# An antibody Fv against a PqqD family peptide chaperone

This site asked a binder to cover aromatic and aliphatic side chains on a helical surface while also accommodating the glutamates and glutamines among them and in an adjoining loop. Burying the nonpolar groups risked taking water away from their polar neighbours. The target was an HPr-rel-A system PqqD family peptide chaperone from unclassified Comamonadaceae, possibly one domain of the full protein.

Target sequence: MTVLAELRYRVRPVCRLQWEFWNDEYVVFEEASGQTHQLDPLHAFVLQLLSEEAQTSSAVLQAVSEPQFAPDVLHLKAQLKTIFTEFEAAGLLESVAP

Starting Fv: VH: EVQLVESGAEVKKPGASVKVSCKASGYDFILDNIHWVRQAPGQRLEWMGWILAYIGEAKYSQKFQDRVTITRDTSASTAYMELSSLRSEDTAIYYCARGRPVPSRDPDDNRVRYKMYWGQGTLVTVSS VL: QSALTQPASVSGSPGQSITISCTGTSSDIGGYSYVSWFQQHPGKAPKLMLYDVSPADSGVSSRFSGSKSGNTASLTISGLQAEDEADYYCSSLTSSGYVVFGGGTKLTVL

Predicted structure:
């Protein structure tokens, strides 16, 4: 009963992102929808990772986990679940078939 | 392609300090870790430390931790490395490099791929 | 601070394949990141060639490949060309949060 491979997600290729940094946060304009998103550093880091390659949420967790700084992995995992849900609801992500 | 541009060459006397800057594209700089690595003439690469993008904290190699300070100015898209109490042995090219962990392409592998791209280097000469 | 072990030099003729080894402890190699490989020509900054077993981007020839067995990573250059003559460094981001480099290997193309 090996769990089948998790879905991989990426920023939809039609979403062109224009990045600005302002007041210690990121402002991202998405050209196709005309939407603007205000992102804290963790949201911005995750969105950038997903714009580079399709990834599972588990893979993203590993990439943002800095074990050298002893992160609270359970809390971080919950934050990532929320972030993925928010990006999906905003129409920024698509799943990639295995 | 986004490039890192370091400050110009410096000549310093023993006992002084040097502060080298490293400027990058604004939003890319914020999302990447910044490393400092030096290379004395004819010698190997020596990692000095880094400042983490997401966390914003610095970590230093044991060799340099008493003399090096790495900082960043997010609004200026610039990282800095300051090395104090300079000696002639500190004559080297000082590189900044941006790095970012990227998940493995193999879904069964929990290691990360680490992208690292280098600035042009800053020659610091320490002589009396 | 530990360092990764590389041969000081290797050489090959045009068209041949060569392999450069990079050995460390289990804590230095493969715990957190893949081994990365950099090419450095004289007077130039290092260039990322591999950050897993394949070329890092389309600007790196498919003649470059990597592998790992135990605590040894290897860089293989097939179809050796004159422009491959350079210094090659391996590195790893360790699970302790430090970056370690190998001592470098001078590749000579004869």

Residues are numbered sequentially along each chain, with no antibody numbering scheme. Binder residues are marked heavy or light, and all others belong to the target. All structures were computed, so every effect on binding is a prediction, not a measurement. Each step was compared with the parent, the best design up to that point.

## The target loop from E66 to F69

Step 1 combined heavy S104->W, light Y32->F and light G97->Y, and was predicted to be strongly deleterious. In the starting design, light Y32 lay against P67, while heavy S104 and light G97 only grazed Q55 and Q68. The variant could not be placed reliably on the target. Two large rings replacing small residues may have crowded the interface, but no single mutation could be blamed.

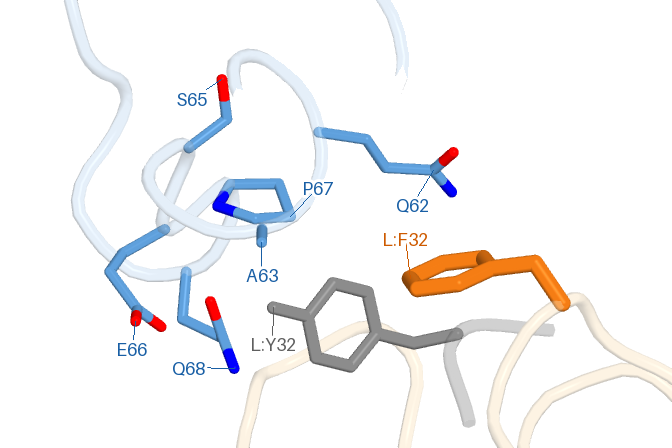
Light Y32->F near Q62, A63 and S65 to Q68, with the variant laid onto the parent's pose and the old side chain in gray, the new one in orange and target residues in blue. Here and below, any dashes link polar atoms that lie close in one sampled model; a bond that most other predictions lack is treated as absent in the text.

Step 2 made heavy D28->S, heavy L52->R and light L93->F, and predicted affinity rose. Heavy L52 had rested on F69. The arginine kept that contact, added V64 and E66, and hydrogen-bonded to the backbone of A63 and V64, plausibly because exposed carbonyls at a helix end suit a long, positively charged donor. Light F93 met Q68, where the leucine had held no steady contact, and heavy position 28 stayed marginal.

The pose also shifted, bringing heavy I30 from F21 to A44, heavy L31 from A44 to L49, and heavy W50 onto F69 as heavy I55 left it. The mutations shared the credit, and all three went into the new parent.

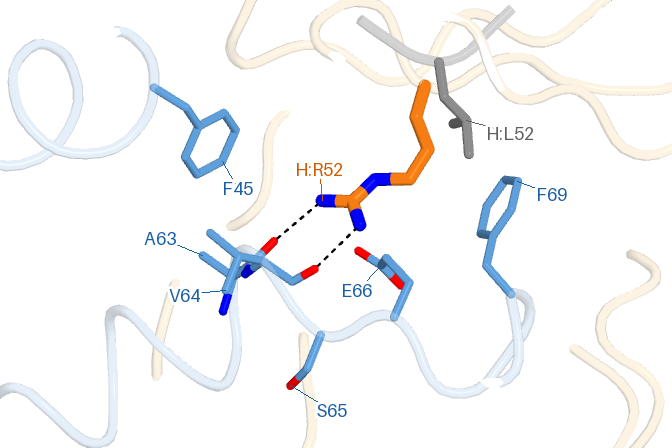
Heavy L52->R with target residues F45, A63, V64, S65, E66 and F69.

With heavy R52->N alone in step 3, the modelled interaction got weaker. Asparagine still touched F69 and formed a hydrogen bond to E66, but the bonds to the A63 and V64 backbone disappeared. This suggested that arginine's reach, and perhaps its charge, offered something that a short amide could not. The arginine was kept.

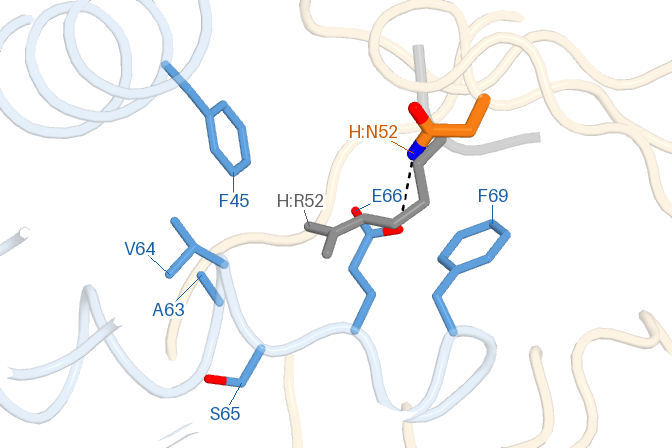
Heavy R52->N with target residues F45, A63, V64, S65, E66 and F69.

## The helix from P41 to E52 and the surface around Q62

Heavy R100->M, in step 4, was predicted to bind far worse. The arginine in CDR-H3 had formed a salt bridge with E52, whereas methionine could only lie against the glutamate. Heavy Y114 also lost a hydrogen bond to E66. The likely cost was a partly covered carboxylate deprived of its positive partner, and the parent stood.

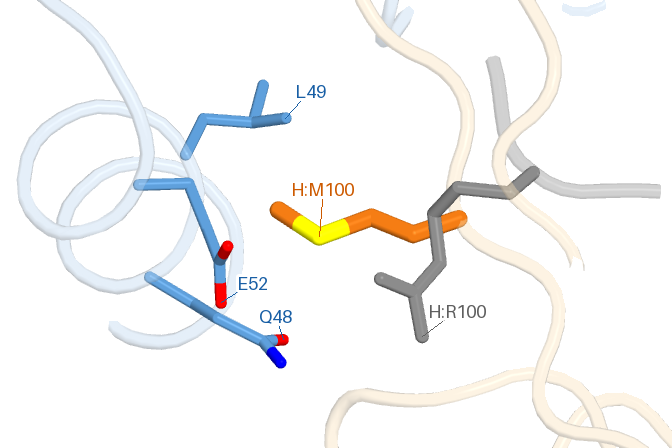
Heavy R100->M beside Q48, L49 and E52.

Step 5 introduced heavy L31->N, and predicted affinity fell steeply. This CDR-H1 leucine had sat against F45, Q48 and L49, a largely nonpolar stretch of helix. With asparagine there, modelling gave no dependable pose. An amide of similar size was presumably a poor substitute for hydrocarbon on this patch, and leucine was retained.

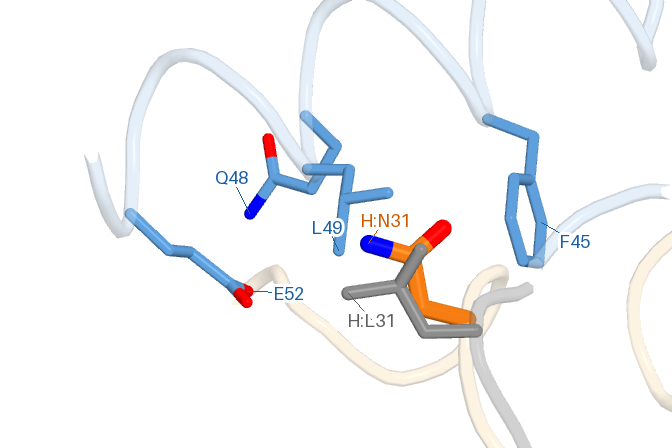
Heavy L31->N beside F45, Q48, L49 and E52.

In step 6, heavy L31->M, heavy E57->I and heavy P103->A together were predicted to be strongly deleterious. Methionine kept the leucine's partners and added E52, and isoleucine touched F69 as heavy E57 had. Alanine retained A59 but lost the proline's contact with Q55, while heavy K59 let go of Q68 and heavy T74 of Y26. Those losses, or a more flexible CDR-H3 without its proline, might have contributed, but the mutations could not be separated and none was kept.

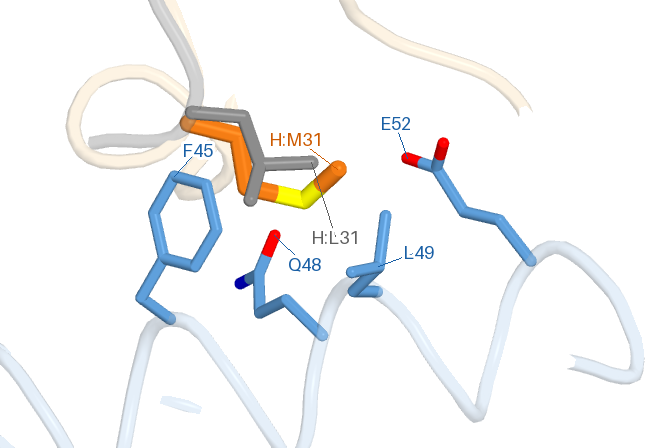
Heavy L31->M beside F45, Q48, L49 and E52.

Step 7 paired heavy I30->L with heavy P101->L and was predicted to bind worse. Heavy L30 covered Y26, A44 and F45 just as isoleucine had, and heavy L101 reached A63, where the proline had lacked a steady contact. Elsewhere, the backbone of heavy Y27 gained a hydrogen bond to Q48, while heavy K59 and heavy Y114 lost theirs to the Q68 backbone and to E66. This mix of gains and losses did not clearly explain the result, and the parent was unchanged.

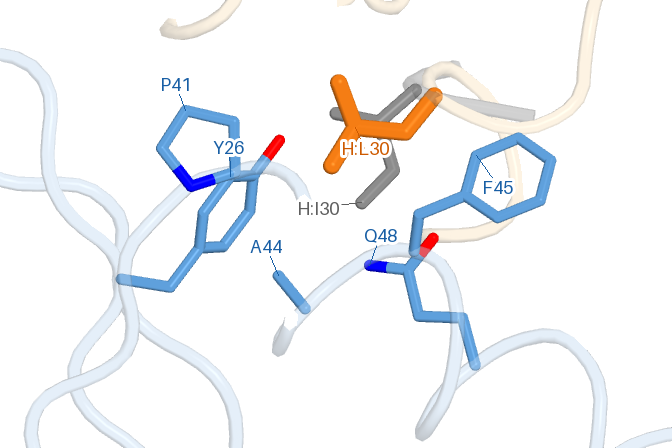
Heavy I30->L among Y26, P41, A44, F45 and Q48.

Heavy A58->V and heavy D109->E, in step 8, were predicted to be about neutral. The original residues had only brushed F69 and Q62, respectively, and neither replacement held a steady contact, as might be expected of peripheral positions. Heavy R52 and heavy E57 lost some packing on the target loop without an evident net cost. The pair was not carried forward.

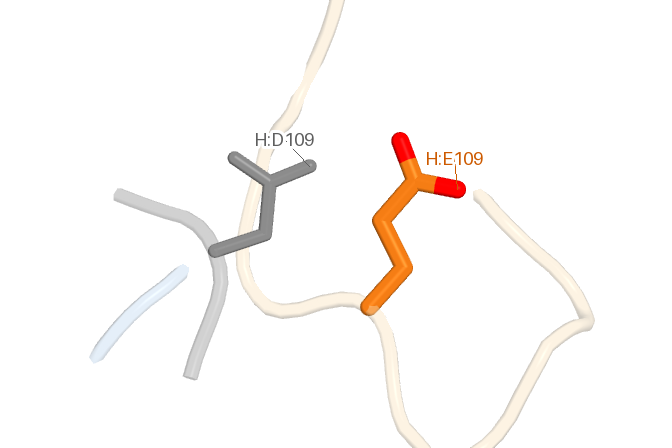
Heavy D109->E, with the parent laid onto the new pose and no target residue close enough to be drawn.

Step 9 brought heavy S28->N and heavy R113->Y, and the modelled interaction got stronger. Serine had been at the edge of contact with Q48 and E52, whereas the longer asparagine hydrogen-bonded to E52, a natural acceptor for its amide. Heavy position 113 had no steady contact before or after.

Heavy N33 gained a hydrogen bond to E66 as heavy Y114 lost one, and light Y32 settled against E66 and P67. Heavy K59 lost its bond to the Q68 backbone, and heavy S75 left F21. The bond to E52 was an appealing explanation, but neither mutation was tested alone. Both entered the parent.

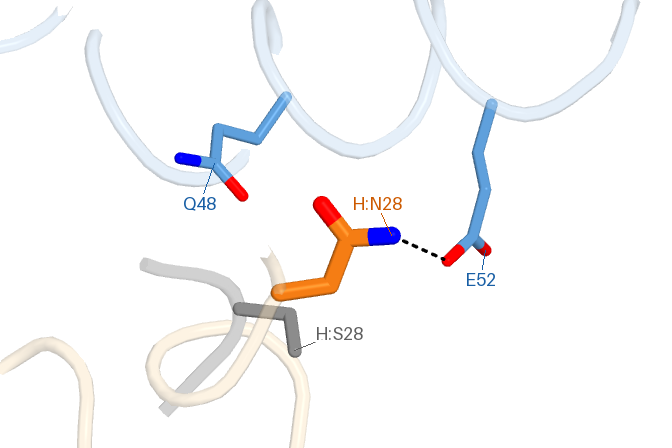
Heavy S28->N beside Q48 and E52.

## Where CDR-H2 and CDR-L3 met the target

For heavy E57->F with heavy K59->I in step 10, predicted affinity dropped sharply. Both original residues had leaned on F69, and the lysine also on Q68. The variant had no trustworthy pose, so its contacts could not be read. Long, flexible side chains can cover a ring while leaving their charged tips in water, an option that the replacements lacked, although that explanation remained a guess. The parent stood.

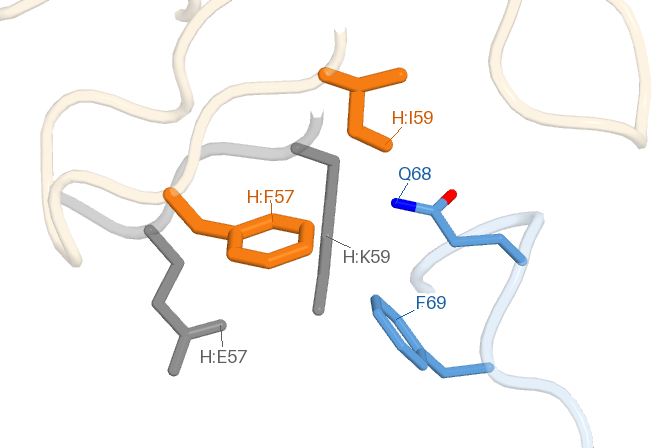
Heavy K59->I and heavy E57->F next to Q68 and F69.

Step 11 changed only light G97->K and was predicted to bind much worse. Glycine had just skimmed P67 and Q68, and lysine pressed against both. Heavy R52 gained a bond to the A63 backbone, but heavy N33 and light Y32 lost their contacts with E66. The added side chain may have disturbed the fit of the target loop, or CDR-L3 may have needed glycine's backbone freedom. Glycine stayed.

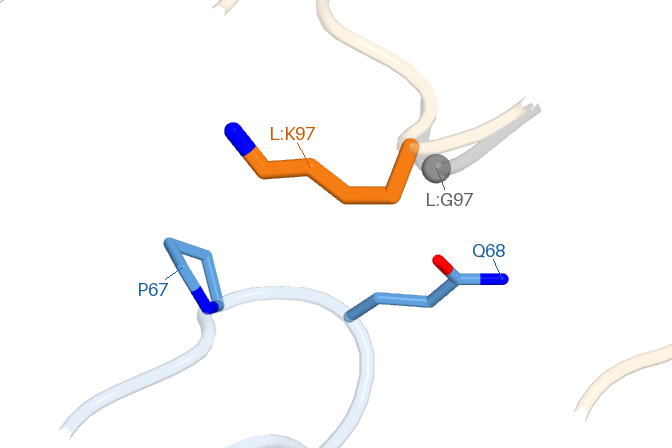
Light G97->K near P67 and Q68, with the parent laid onto the new pose.

The single mutation heavy I55->S, in step 12, was predicted to be beneficial. Isoleucine had rested on P41, whereas serine made only glancing contact with P41 and D24. Across the interface, the backbone of light G97 gained a hydrogen bond to Q68. A small polar residue may have suited the acidic neighbour better, or removing bulk may have let the Fv seat more comfortably. This variant became the parent.

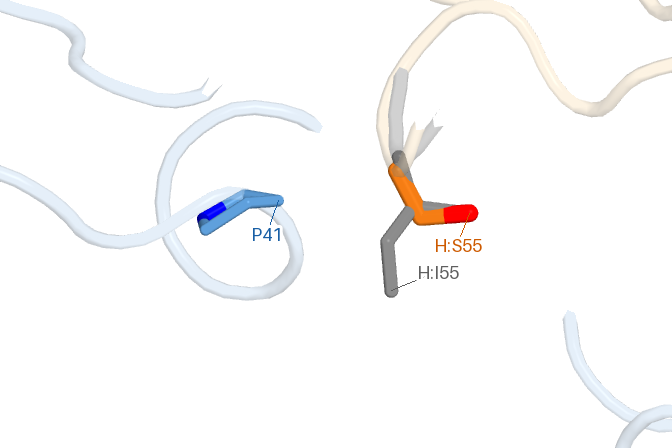
Heavy I55->S next to P41.

## The helical patch, the target loop and the rim

Step 13 combined heavy L31->F, light Y32->R and light G97->D, and the modelled interaction got far weaker. The Fv adopted a different pose, with heavy F31 on P41, L42, F45 and F69, whereas the leucine had covered F45, Q48, L49 and E52. Light Y32 had bonded to the Q62 backbone and lain against E66 and P67, and the light G97 backbone had bonded to Q68. Neither light-chain replacement kept a steady contact. With several anchors altered at once, the cause was unresolved, and the variant was dropped.

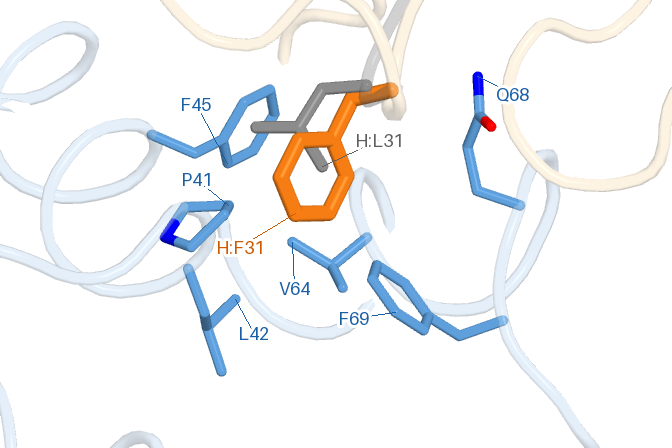
Heavy L31->F with P41, L42, F45, V64, Q68 and F69, the parent being laid onto the new pose.

Heavy V112->I and light G97->K, in step 14, were predicted to be highly deleterious. The parent's valine had lain against Q62, and its glycine had held the backbone bond to Q68. No convincing pose emerged for the variant, which was set aside. Because the lysine had been costly alone in step 11, little could be concluded about the isoleucine.

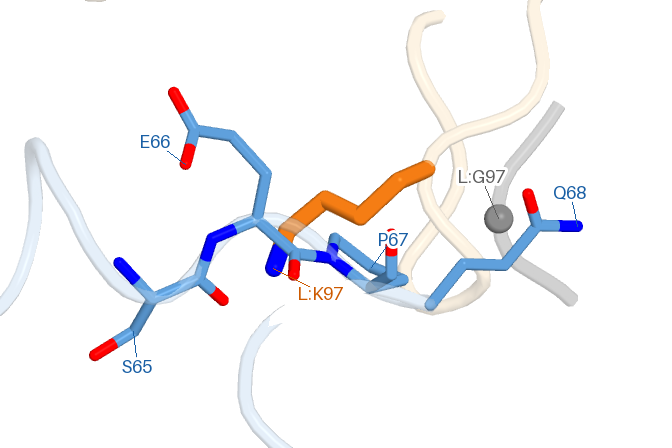
Light G97->K near S65, E66, P67 and Q68, with the variant laid onto the parent's pose.

Step 15 paired heavy L31->F with light S95->F, and predicted affinity fell by a large margin. The leucine had fitted against the helix from F45 to E52, while the serine had scarcely reached P67. The variant could not be positioned with confidence and was not kept. As in step 13, phenylalanine may have been the wrong shape for heavy position 31, but the second new ring could also have been responsible.

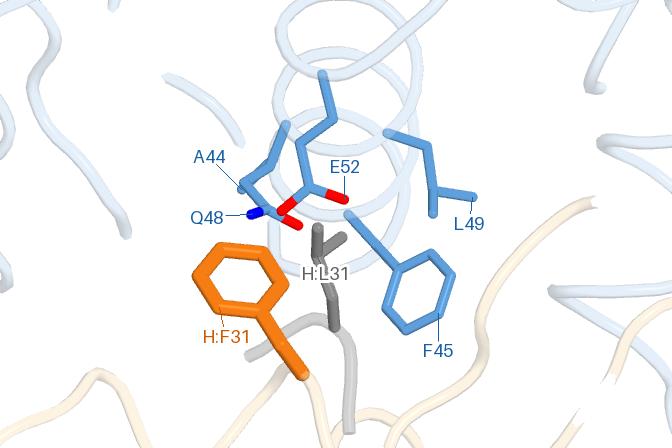
Heavy L31->F beside A44, F45, Q48, L49 and E52.

In step 16, heavy A53->P with heavy R111->Y was predicted to bind worse. Proline grazed Y26 just as alanine had, and tyrosine gave up the arginine's faint contact with Q62. Heavy R52 gained a bond to the A63 backbone, while the heavy N110 backbone lost its bond to Q62. A small rearrangement of CDR-H3 or strain from the proline could have accounted for the decline, and the parent was retained.

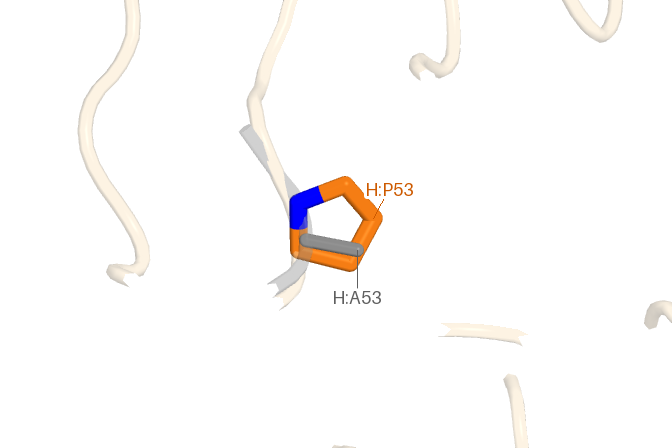
Heavy A53->P, with no target residue close enough to be drawn.

## What this target wants from a binder

The best design overall came from step 12 and was predicted to bind far better than the start, with moderate confidence in its modelled interface. It differed from the start by heavy D28->N, heavy L52->R, heavy I55->S, heavy R113->Y and light L93->F.

Final Fv: VH: EVQLVESGAEVKKPGASVKVSCKASGYNFILDNIHWVRQAPGQRLEWMGWIRAYSGEAKYSQKFQDRVTITRDTSASTAYMELSSLRSEDTAIYYCARGRPVPSRDPDDNRVYYKMYWGQGTLVTVSS VL: QSALTQPASVSGSPGQSITISCTGTSSDIGGYSYVSWFQQHPGKAPKLMLYDVSPADSGVSSRFSGSKSGNTASLTISGLQAEDEADYYCSSFTSSGYVVFGGGTKLTVL

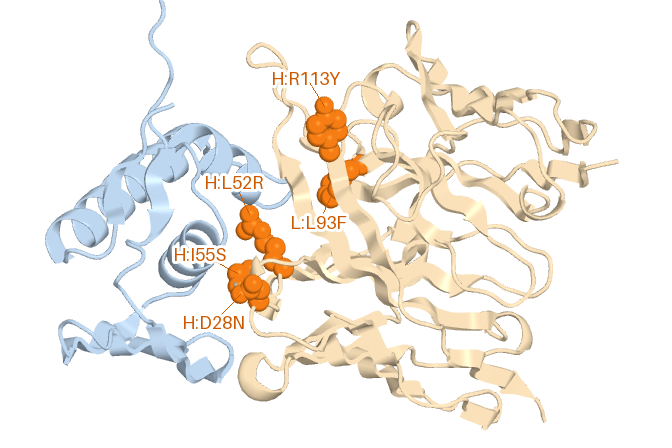
The whole final complex, with the target in pale blue, the binder in pale orange and side chains that differ from the start as orange spheres.

The predictions favored nonpolar cover for the first helix, with leucine at heavy 31 over F45 and L49, heavy I30 over Y26 and A44, and heavy Y54 over P41, L42 and F45. They favored arginine at heavy 100 for E52, supported by the amide of heavy N28, and arginine at heavy 52, which ended up bonded to the V64 backbone and salt-bridged to E66. At heavy 55, beside P41 and D24, they preferred a small polar serine to isoleucine.

In the final model, heavy W50, E57 and K59 lay around F69, light Y32 and F93 covered P67, and light G97 met Q68 through its backbone. Heavy framework residues R72 and T74 engaged the edge formed by F21, N23 and D24. Of these binder residues, only light G97 was changed alone.

The clearest things to avoid, according to the predictions, were losing either key arginine, putting a polar residue at heavy 31 and adding a side chain at light 97. Every variant at those last two positions was predicted to bind far worse, although most carried other mutations too.